Editing a nanobody against adenosylcobinamide kinase

The target is adenosylcobinamide kinase from an uncultured Clostridium species.

Target sequence: MILITGGAFQGKRTYAMEHFQLTADDFVNGADCAEADLFQAKAVTDFQEYVRRVLKEGGDASTLAETLYTENPDILVITNELGSGVIPADPFDRQWREASGRAACDLAKYAVEVYRVVCGIGTVIKE

Starting nanobody, numbered sequentially along the chain: DVQLQASGGGSVQAGGSLRLSCVASQNGFFFSIGGWYRQVPGSQRERVALIFWGVYTLAGSVEGRFTISRDNAKNSIYLQMNNLKPEDSAVYYCRASKPGDYWGQGTQVTVSS

Folding the sequences together gives this model.
Amino acid sequence: MILITGGAFQGKRTYAMEHFQLTADDFVNGADCAEADLFQAKAVTDFQEYVRRVLKEGGDASTLAETLYTENPDILVITNELGSGVIPADPFDRQWREASGRAACDLAKYAVEVYRVVCGIGTVIKE
Amino acid sequence: DVQLQASGGGSVQAGGSLRLSCVASQNGFFFSIGGWYRQVPGSQRERVALIFWGVYTLAGSVEGRFTISRDNAKNSIYLQMNNLKPEDSAVYYCRASKPGDYWGQGTQVTVSS
């Protein structure tokens, strides 16, 4: 597992494509992918949106990272950092922010490398 | 459970070459994420090379001197080390990511001046 994190619009997907020679067809999108596609994909973008979908369906987000690693240990995961700035007023958005942060921490435990991308520049923060 | 067997270490003069091999015990084992790491006693283990879906990334200190390759038919990855330097002396470990994190037992590389 490879994890790529950073703020929205920092060029995470472009960095992943260039650094790991991925194409657009290698990605599924967390916002709309089927679970079966997630478990077979080379890469997923917007994983925080997959967390959001699980929460909206009343599911348990606390096991998502372990399940993904068990089913697809070779996946590259791209997720947004949701924890910077103002705390959301909406209770669901607070739950989503916390759940996404916990999922990213769990993914980071499984990942062989973790990258943070800022302004299109990737930094290895775990190897 | 998968076991990784690393081999091909030894002693060589500076400027020489060695080829390390890592064999997985499981038939049909696919090295999708894996690599080579090295450790000098008393230091942290450092990455030498990473494989991700057939894309190879080398550490800057070995770029242009080392080559990583994979043979999935033989359940194996390799590290070709050319123009070896005394600072390359270490125990070399192979790694594979599957459900779990698998490490070889290591193979000693010693480069004398």

Every structure here, and every judgment of whether an edit strengthens, weakens or maintains binding, comes from computation rather than measurement.

1. Q: What happens when F52Y/K98G adds a hydroxyl in the binder's CDR2 and removes a side chain from CDR3? A: The pair is predicted to diminish binding. In the starting design, Phe52 lies against the target's hydrophobic Ile2, Phe20, Leu22 and Leu76, and the backbone of Lys98 hydrogen-bonds to target Tyr69. The edited binder cannot be placed reliably. Burying a hydroxyl or loosening the loop could each be costly, and the starting design remains the baseline.

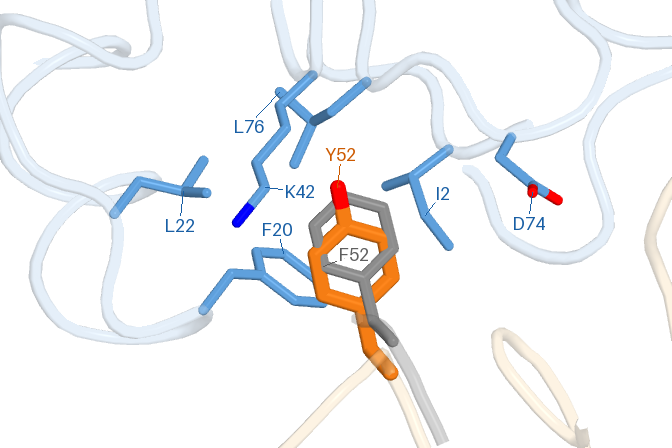
F52Y near target Ile2, Phe20, Leu22 and Leu76, with the old side chain gray, the new one orange and target residues blue. Only one of the repeated predictions is pictured each time, with dashes for its possible hydrogen bonds; the text counts only contacts that most of the models share.

2. Q: How does I33P, in CDR1, fare? A: It is a predicted loss. Binder Ile33 touches target Met1, Asp74 and Val112, whereas the proline version has no dependable bound structure. Proline has less reach, lacks a backbone NH and restricts the chain's shape, any of which might unsettle this patch. Isoleucine stays.

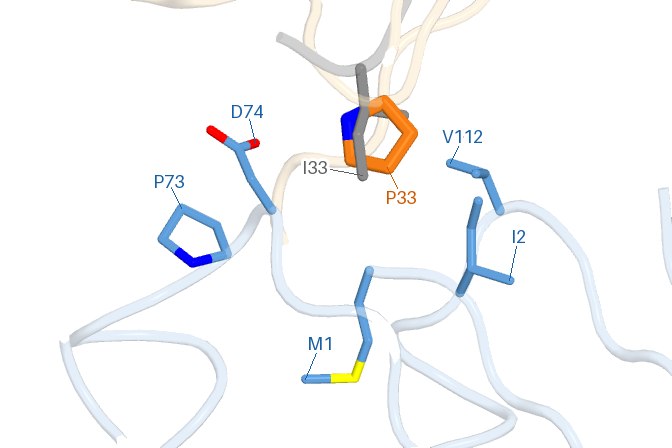
I33P beside target Met1, Asp74 and Val112.

3. Q: What about F52D/G100I, with an acid in CDR2 and a branched side chain in CDR3? A: This design is predicted to be harmful. The baseline has Phe52 in the hydrophobic patch and a backbone hydrogen bond from Gly100 to target Tyr69; where the replacements sit is uncertain. A charge among nonpolar residues is a plausible penalty, though the isoleucine may contribute. Both edits are dropped.

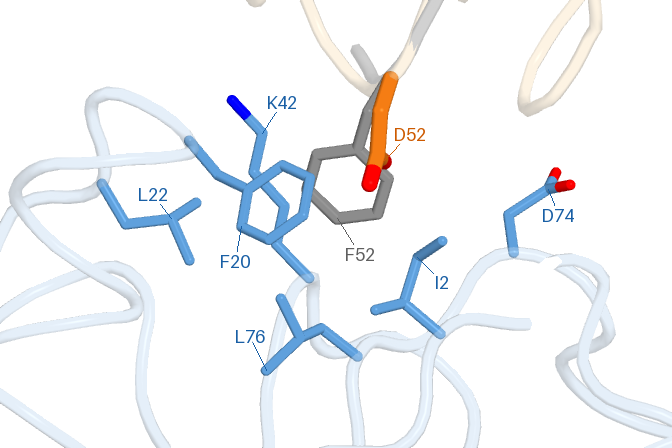
F52D laid onto the baseline's pose, among target Ile2, Phe20, Leu22 and Leu76.

4. Q: What does a larger ring, F52W, do? A: It is predicted to boost binding, and becomes the baseline. Trp52 keeps the contacts with target Ile2, Phe20, Leu22 and Leu76 and adds a hydrogen bond to the backbone of target Asp74. An indole offers both a broad nonpolar face and an NH donor, which probably suits this patch and its polar edge. Elsewhere, binder Arg47 loses its packing against target Glu113.

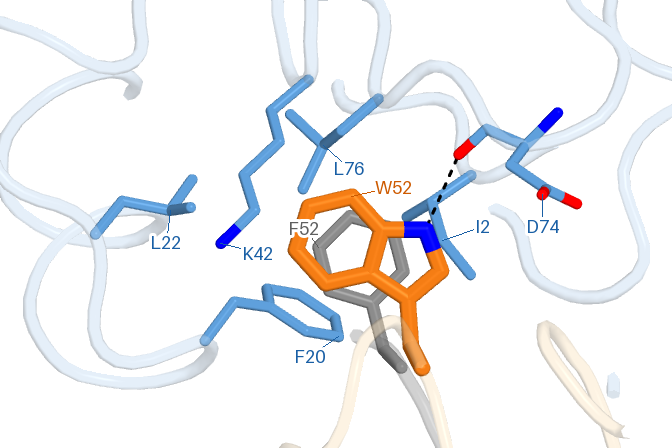
F52W with target Ile2, Phe20, Leu22, Asp74 and Leu76.

5. Q: How does I33W/L50D, spanning CDR1 and CDR2, compare? A: A large loss is predicted. In the baseline, Ile33 meets target Asp74 and Val112, and Leu50 rests against target Glu113. No trustworthy arrangement emerges after the edits. Tryptophan may crowd its site and aspartate may repel the glutamate, but their effects cannot be separated. Neither is kept.

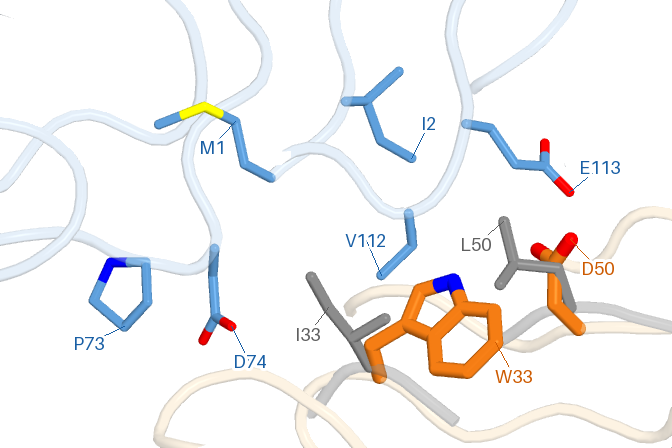
I33W/L50D superimposed on the baseline's pose, near target Asp74, Val112 and Glu113.

6. Q: What follows from V55N, a polar swap in CDR2? A: The edit is predicted to diminish binding. Binder Val55 sits against target Phe20 and Gln21, while the asparagine design's placement is unresolved. An amide is probably a poorer partner for the phenyl ring than valine's methyl groups. The baseline holds.

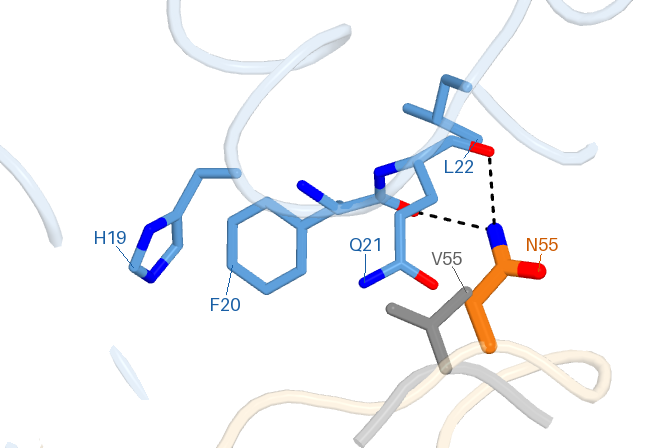
V55N next to target Phe20 and Gln21.

7. Q: And I33F/G100D, an aromatic ring in CDR1 with an acid in CDR3? A: Together they are predicted to be very harmful, and are discarded. Before the edits, Ile33 contacts target Asp74 and Val112, and Gly100 just grazes target Tyr69. The new contacts cannot be read with confidence. Excess bulk at binder position 33 is one possible cause, and the loss of glycine's flexibility is another.

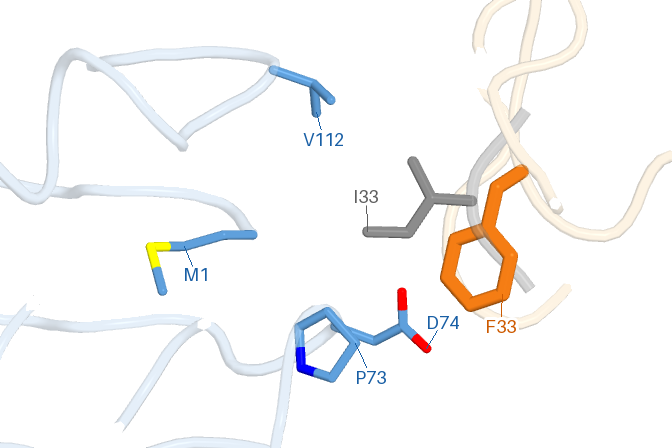
I33F with target Met1, Pro73, Asp74 and Val112.

8. Q: What is the effect of W53Q, trading a CDR2 ring for an amide? A: It brings a predicted gain and is carried forward. Like the tryptophan, Gln53 lies against target Lys42 and Asp74 and hydrogen-bonds to the latter's backbone. A smaller polar side chain may suit these charged neighbours better. The contacts alone do not explain the gain, especially as binder Lys98 loses a salt bridge it had with target Asp74.

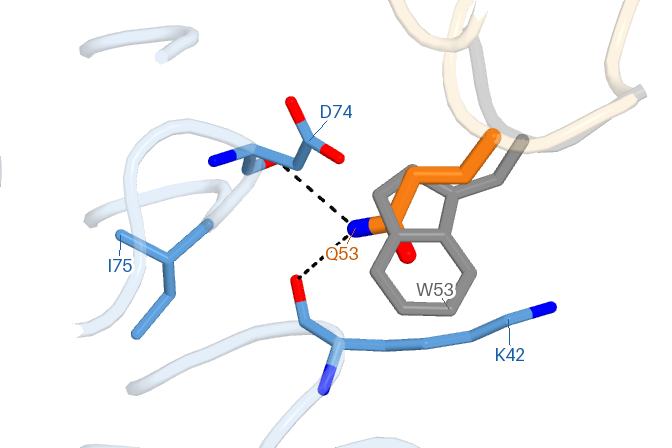
W53Q beside target Lys42, Asp74 and Ile75.

9. Q: How does I33M/L50V do, with both positions staying hydrophobic? A: It is predicted to diminish binding sharply. Met33 retains isoleucine's contacts with target Asp74 and Val112 and also reaches target Met1. Leu50 only brushes target Ile2, Phe20, Val112 and Glu113 in this baseline, and Val50 settles against Glu113 alone. These contacts offer no clear reason for so large a loss, though side-chain shape may matter. The baseline is unchanged.

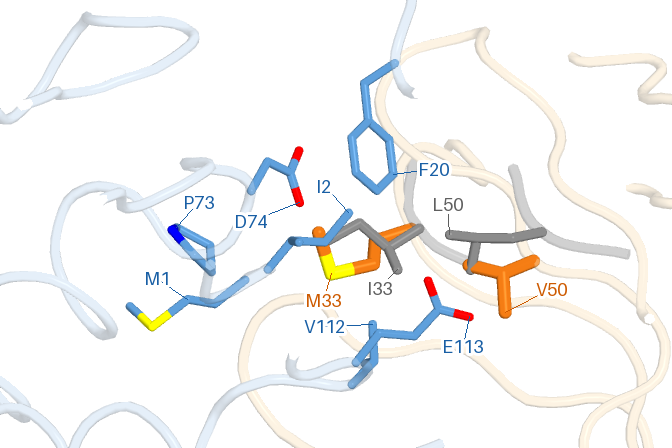
I33M/L50V among target Met1, Asp74, Val112 and Glu113.

10. Q: What comes of Y56F/T57I, which removes two hydroxyls from CDR2? A: The pair is predicted to be helpful, and both edits join the baseline. Tyr56 skims target Gln21, while Phe56 has no lasting target contact. Thr57 touches target His19, and Ile57 extends that contact to target Phe20. Added nonpolar contact with this helix is a reasonable explanation, although neither edit is tested alone.

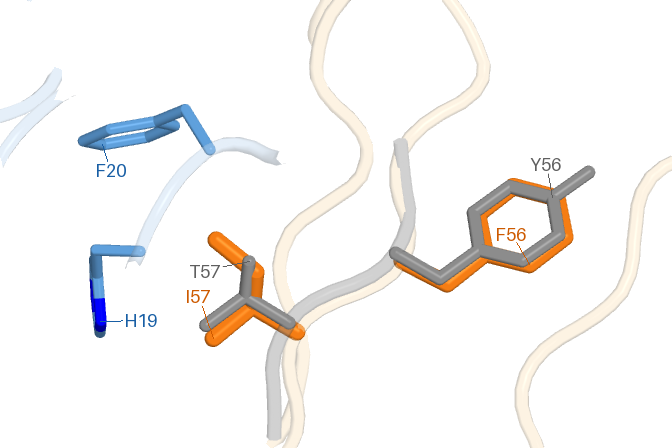
Y56F/T57I with target His19 and Phe20.

11. Q: What does V55N do now that its neighbours have changed? A: The predicted loss is large, so valine stays. Val55's contacts with target Phe20 and Gln21 give way to a glancing touch between Asn55 and target Lys42. Binder Ser32, Leu50 and Ile57 lose contacts with target Asp74, Glu113 and His19, respectively. Binder Tyr37 gains a hydrogen bond to target Glu113, and binder Arg47 reaches target His19 and Phe20, suggesting a shift into a less favorable fit.

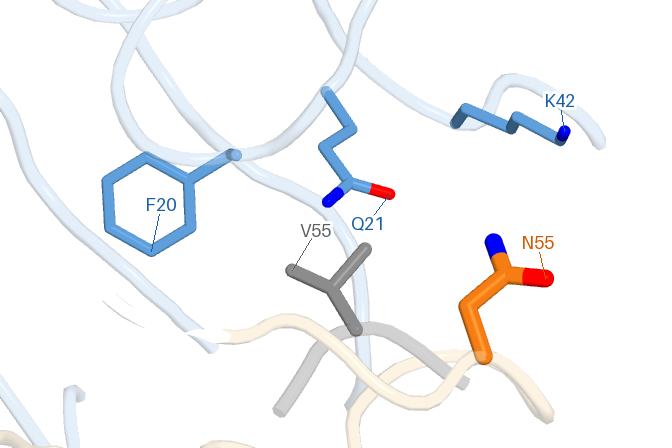
V55N with target Phe20, Gln21 and Lys42.

12. Q: Where does L50G/P99V, in CDR2 and CDR3, lead? A: It is predicted to be strongly harmful. Gly50 gives up leucine's contact with target Glu113, while Val99 meets target Pro73 as the proline does. Binder Arg95 gains a hydrogen bond to the backbone of target Val112. A gap left by leucine could explain the loss, but removing proline may also matter. Neither edit goes forward.

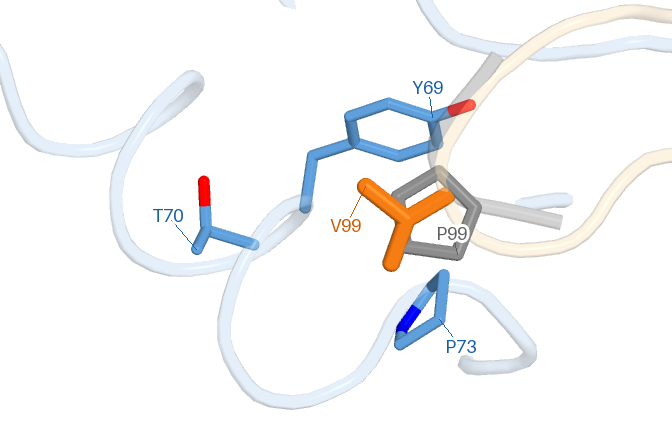
P99V near target Tyr69, Thr70 and Pro73.

13. Q: What if P99K/G100E puts opposite charges side by side in CDR3? A: The result is a predicted gain and a new baseline. Pro99's contact with target Pro73 is replaced by a hydrogen bond from the Lys99 backbone to target Tyr69. Gly100 lightly touches that tyrosine, whereas Glu100 has no consistent target partner. Neither new charge forms a salt bridge with the target, so the benefit may come from the loop's shape.

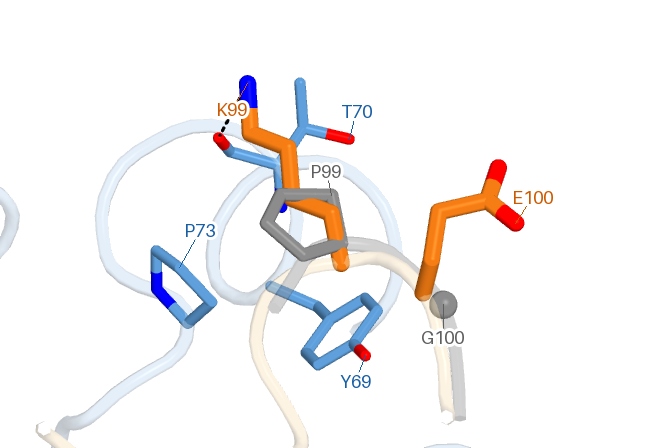
P99K/G100E beside target Tyr69, Thr70 and Pro73.

14. Q: How does the combination V55N/K98R perform? A: It is predicted to diminish binding greatly, and is set aside. Asn55 exchanges valine's packing against target Phe20 and Gln21 for a hydrogen bond to the Phe20 backbone. Arg98 keeps the salt bridge to target Asp74 that Lys98 makes in this baseline, and adds contact with target Pro73. Other contacts rearrange, with binder Leu50 moving from target Glu113 to Phe20. This design alone cannot show which edit is responsible.

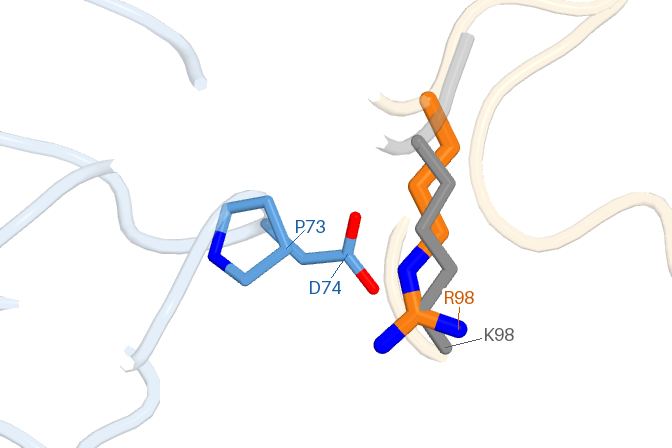
K98R with target Pro73 and Asp74.

15. Q: What does removing a CDR3 charge with D101S do? A: It is predicted to be harmless, with no clear gain. Asp101 has no stable contact with the target, and Ser101 makes only a faint one with target Val112, which fits a position at the margin of the interface. The baseline keeps aspartate.

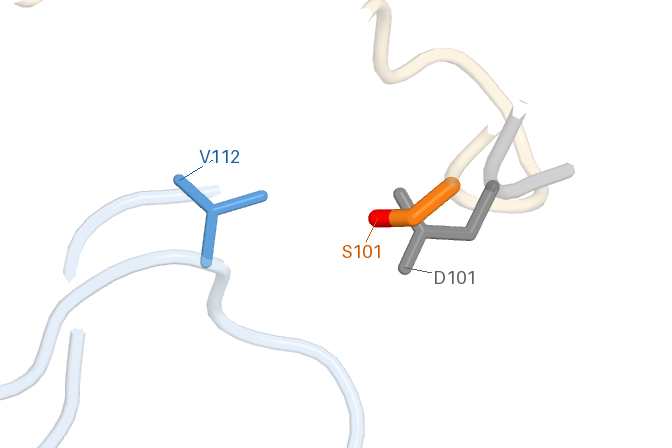
D101S near target Val112.

16. Q: What about K98R by itself? A: Predicted binding is about the same. Either side chain forms a salt bridge with target Asp74, and arginine's extra packing against target Pro73 and Asp74 brings no evident benefit. A positive charge seems to be enough here. Lysine stays, and suspicion for the loss in design 14 falls on V55N.

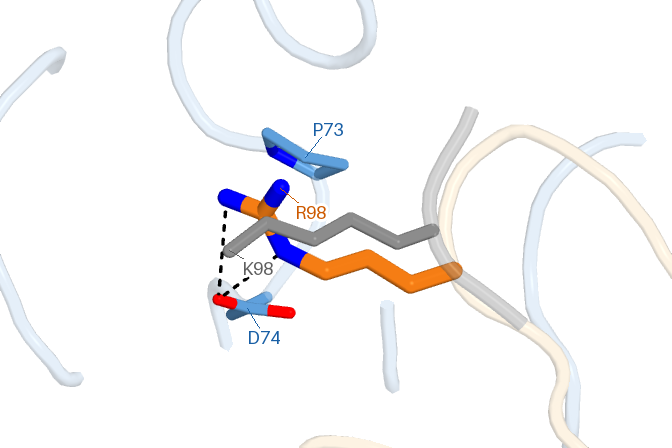
K98R alongside target Pro73 and Asp74.

17. Q: How does V55L, a longer hydrophobic side chain, fare? A: A large loss is predicted, and the edit is not kept. Where Val55 fits against target Phe20 and Gln21, Leu55 scarcely meets them. Binder Gln53 gains a hydrogen bond to the backbone of target Lys42, but binder Ser32, Arg47 and Leu50 lose contacts with target Asp74, Glu127 and Glu113, respectively. The site appears to need valine's compact shape as well as its nonpolar character.

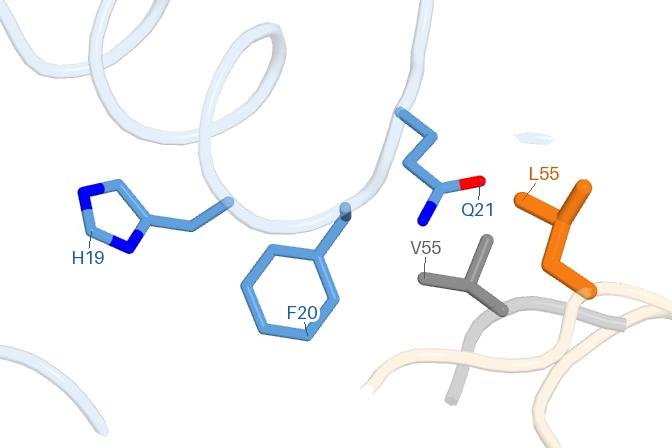
V55L with target His19, Phe20 and Gln21.

18. Q: What does V55N do alone on this baseline? A: It is predicted to be very harmful, and valine is retained. As in design 14, Asn55 hydrogen-bonds to the backbone of target Phe20 instead of nestling against Phe20 and Gln21. Binder Tyr37, Leu50 and Gln53 gain contacts, while binder Arg47, Leu50 and Trp52 lose theirs with target Glu127, Glu113 and Lys42, respectively. This edit suffices for a large loss, and the new hydrogen bonds apparently cannot repay the disturbed fit.

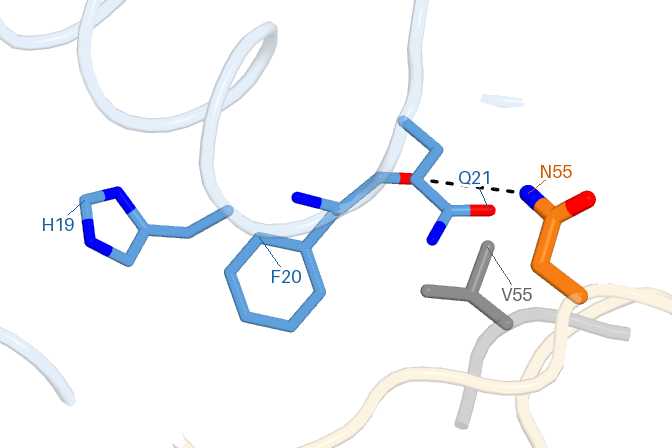
V55N beside target His19, Phe20 and Gln21.

The best overall is design 13, which carries F52W/W53Q/Y56F/T57I/P99K/G100E. Its interface is modelled with confidence, and it shows a large predicted gain over the starting nanobody.

Final sequence: DVQLQASGGGSVQAGGSLRLSCVASQNGFFFSIGGWYRQVPGSQRERVALIWQGVFILAGSVEGRFTISRDNAKNSIYLQMNNLKPEDSAVYYCRASKKEDYWGQGTQVTVSS

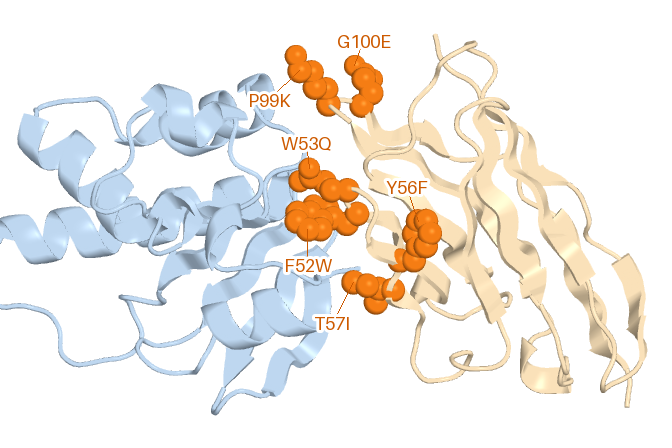
The whole final complex, with the target pale blue, the binder pale orange and the side chains that differ from the start as orange spheres.

The predictions favor a binder whose CDR2 covers the target's hydrophobic patch of Ile2, Phe20, Leu22 and Leu76. Tryptophan at binder position 52 does this while hydrogen-bonding to the backbone of target Asp74. Beside it, they favor polar glutamine at 53, facing target Lys42 and Asp74, and compact valine at 55, against target Phe20 and Gln21. Isoleucine at 57, introduced together with phenylalanine at 56, extends the cover along target His19 and Phe20.

Around that core, the favored binder meets the target's acids with complementary groups: Ser32 and a positive residue at 98 for target Asp74, and framework Arg47 for target Glu113, with further bonds to target Tyr115 and Glu127. Binder Ile33 and Arg95 cover target Val112, and binder Leu50 lies against target Glu113. In CDR3, Lys99 and Glu100 are favored as a pair, with a backbone hydrogen bond from Lys99 to target Tyr69, while position 101 tolerates serine.

The predictions argue against asparagine or leucine at binder position 55 and proline at 33. Every design that alters Ile33 or Leu50 is a predicted loss, as are those with tyrosine or aspartate at 52, although all but I33P involve paired edits. Above all, they favor preserving the close fit of Val55, even over a replacement that offers a new hydrogen bond.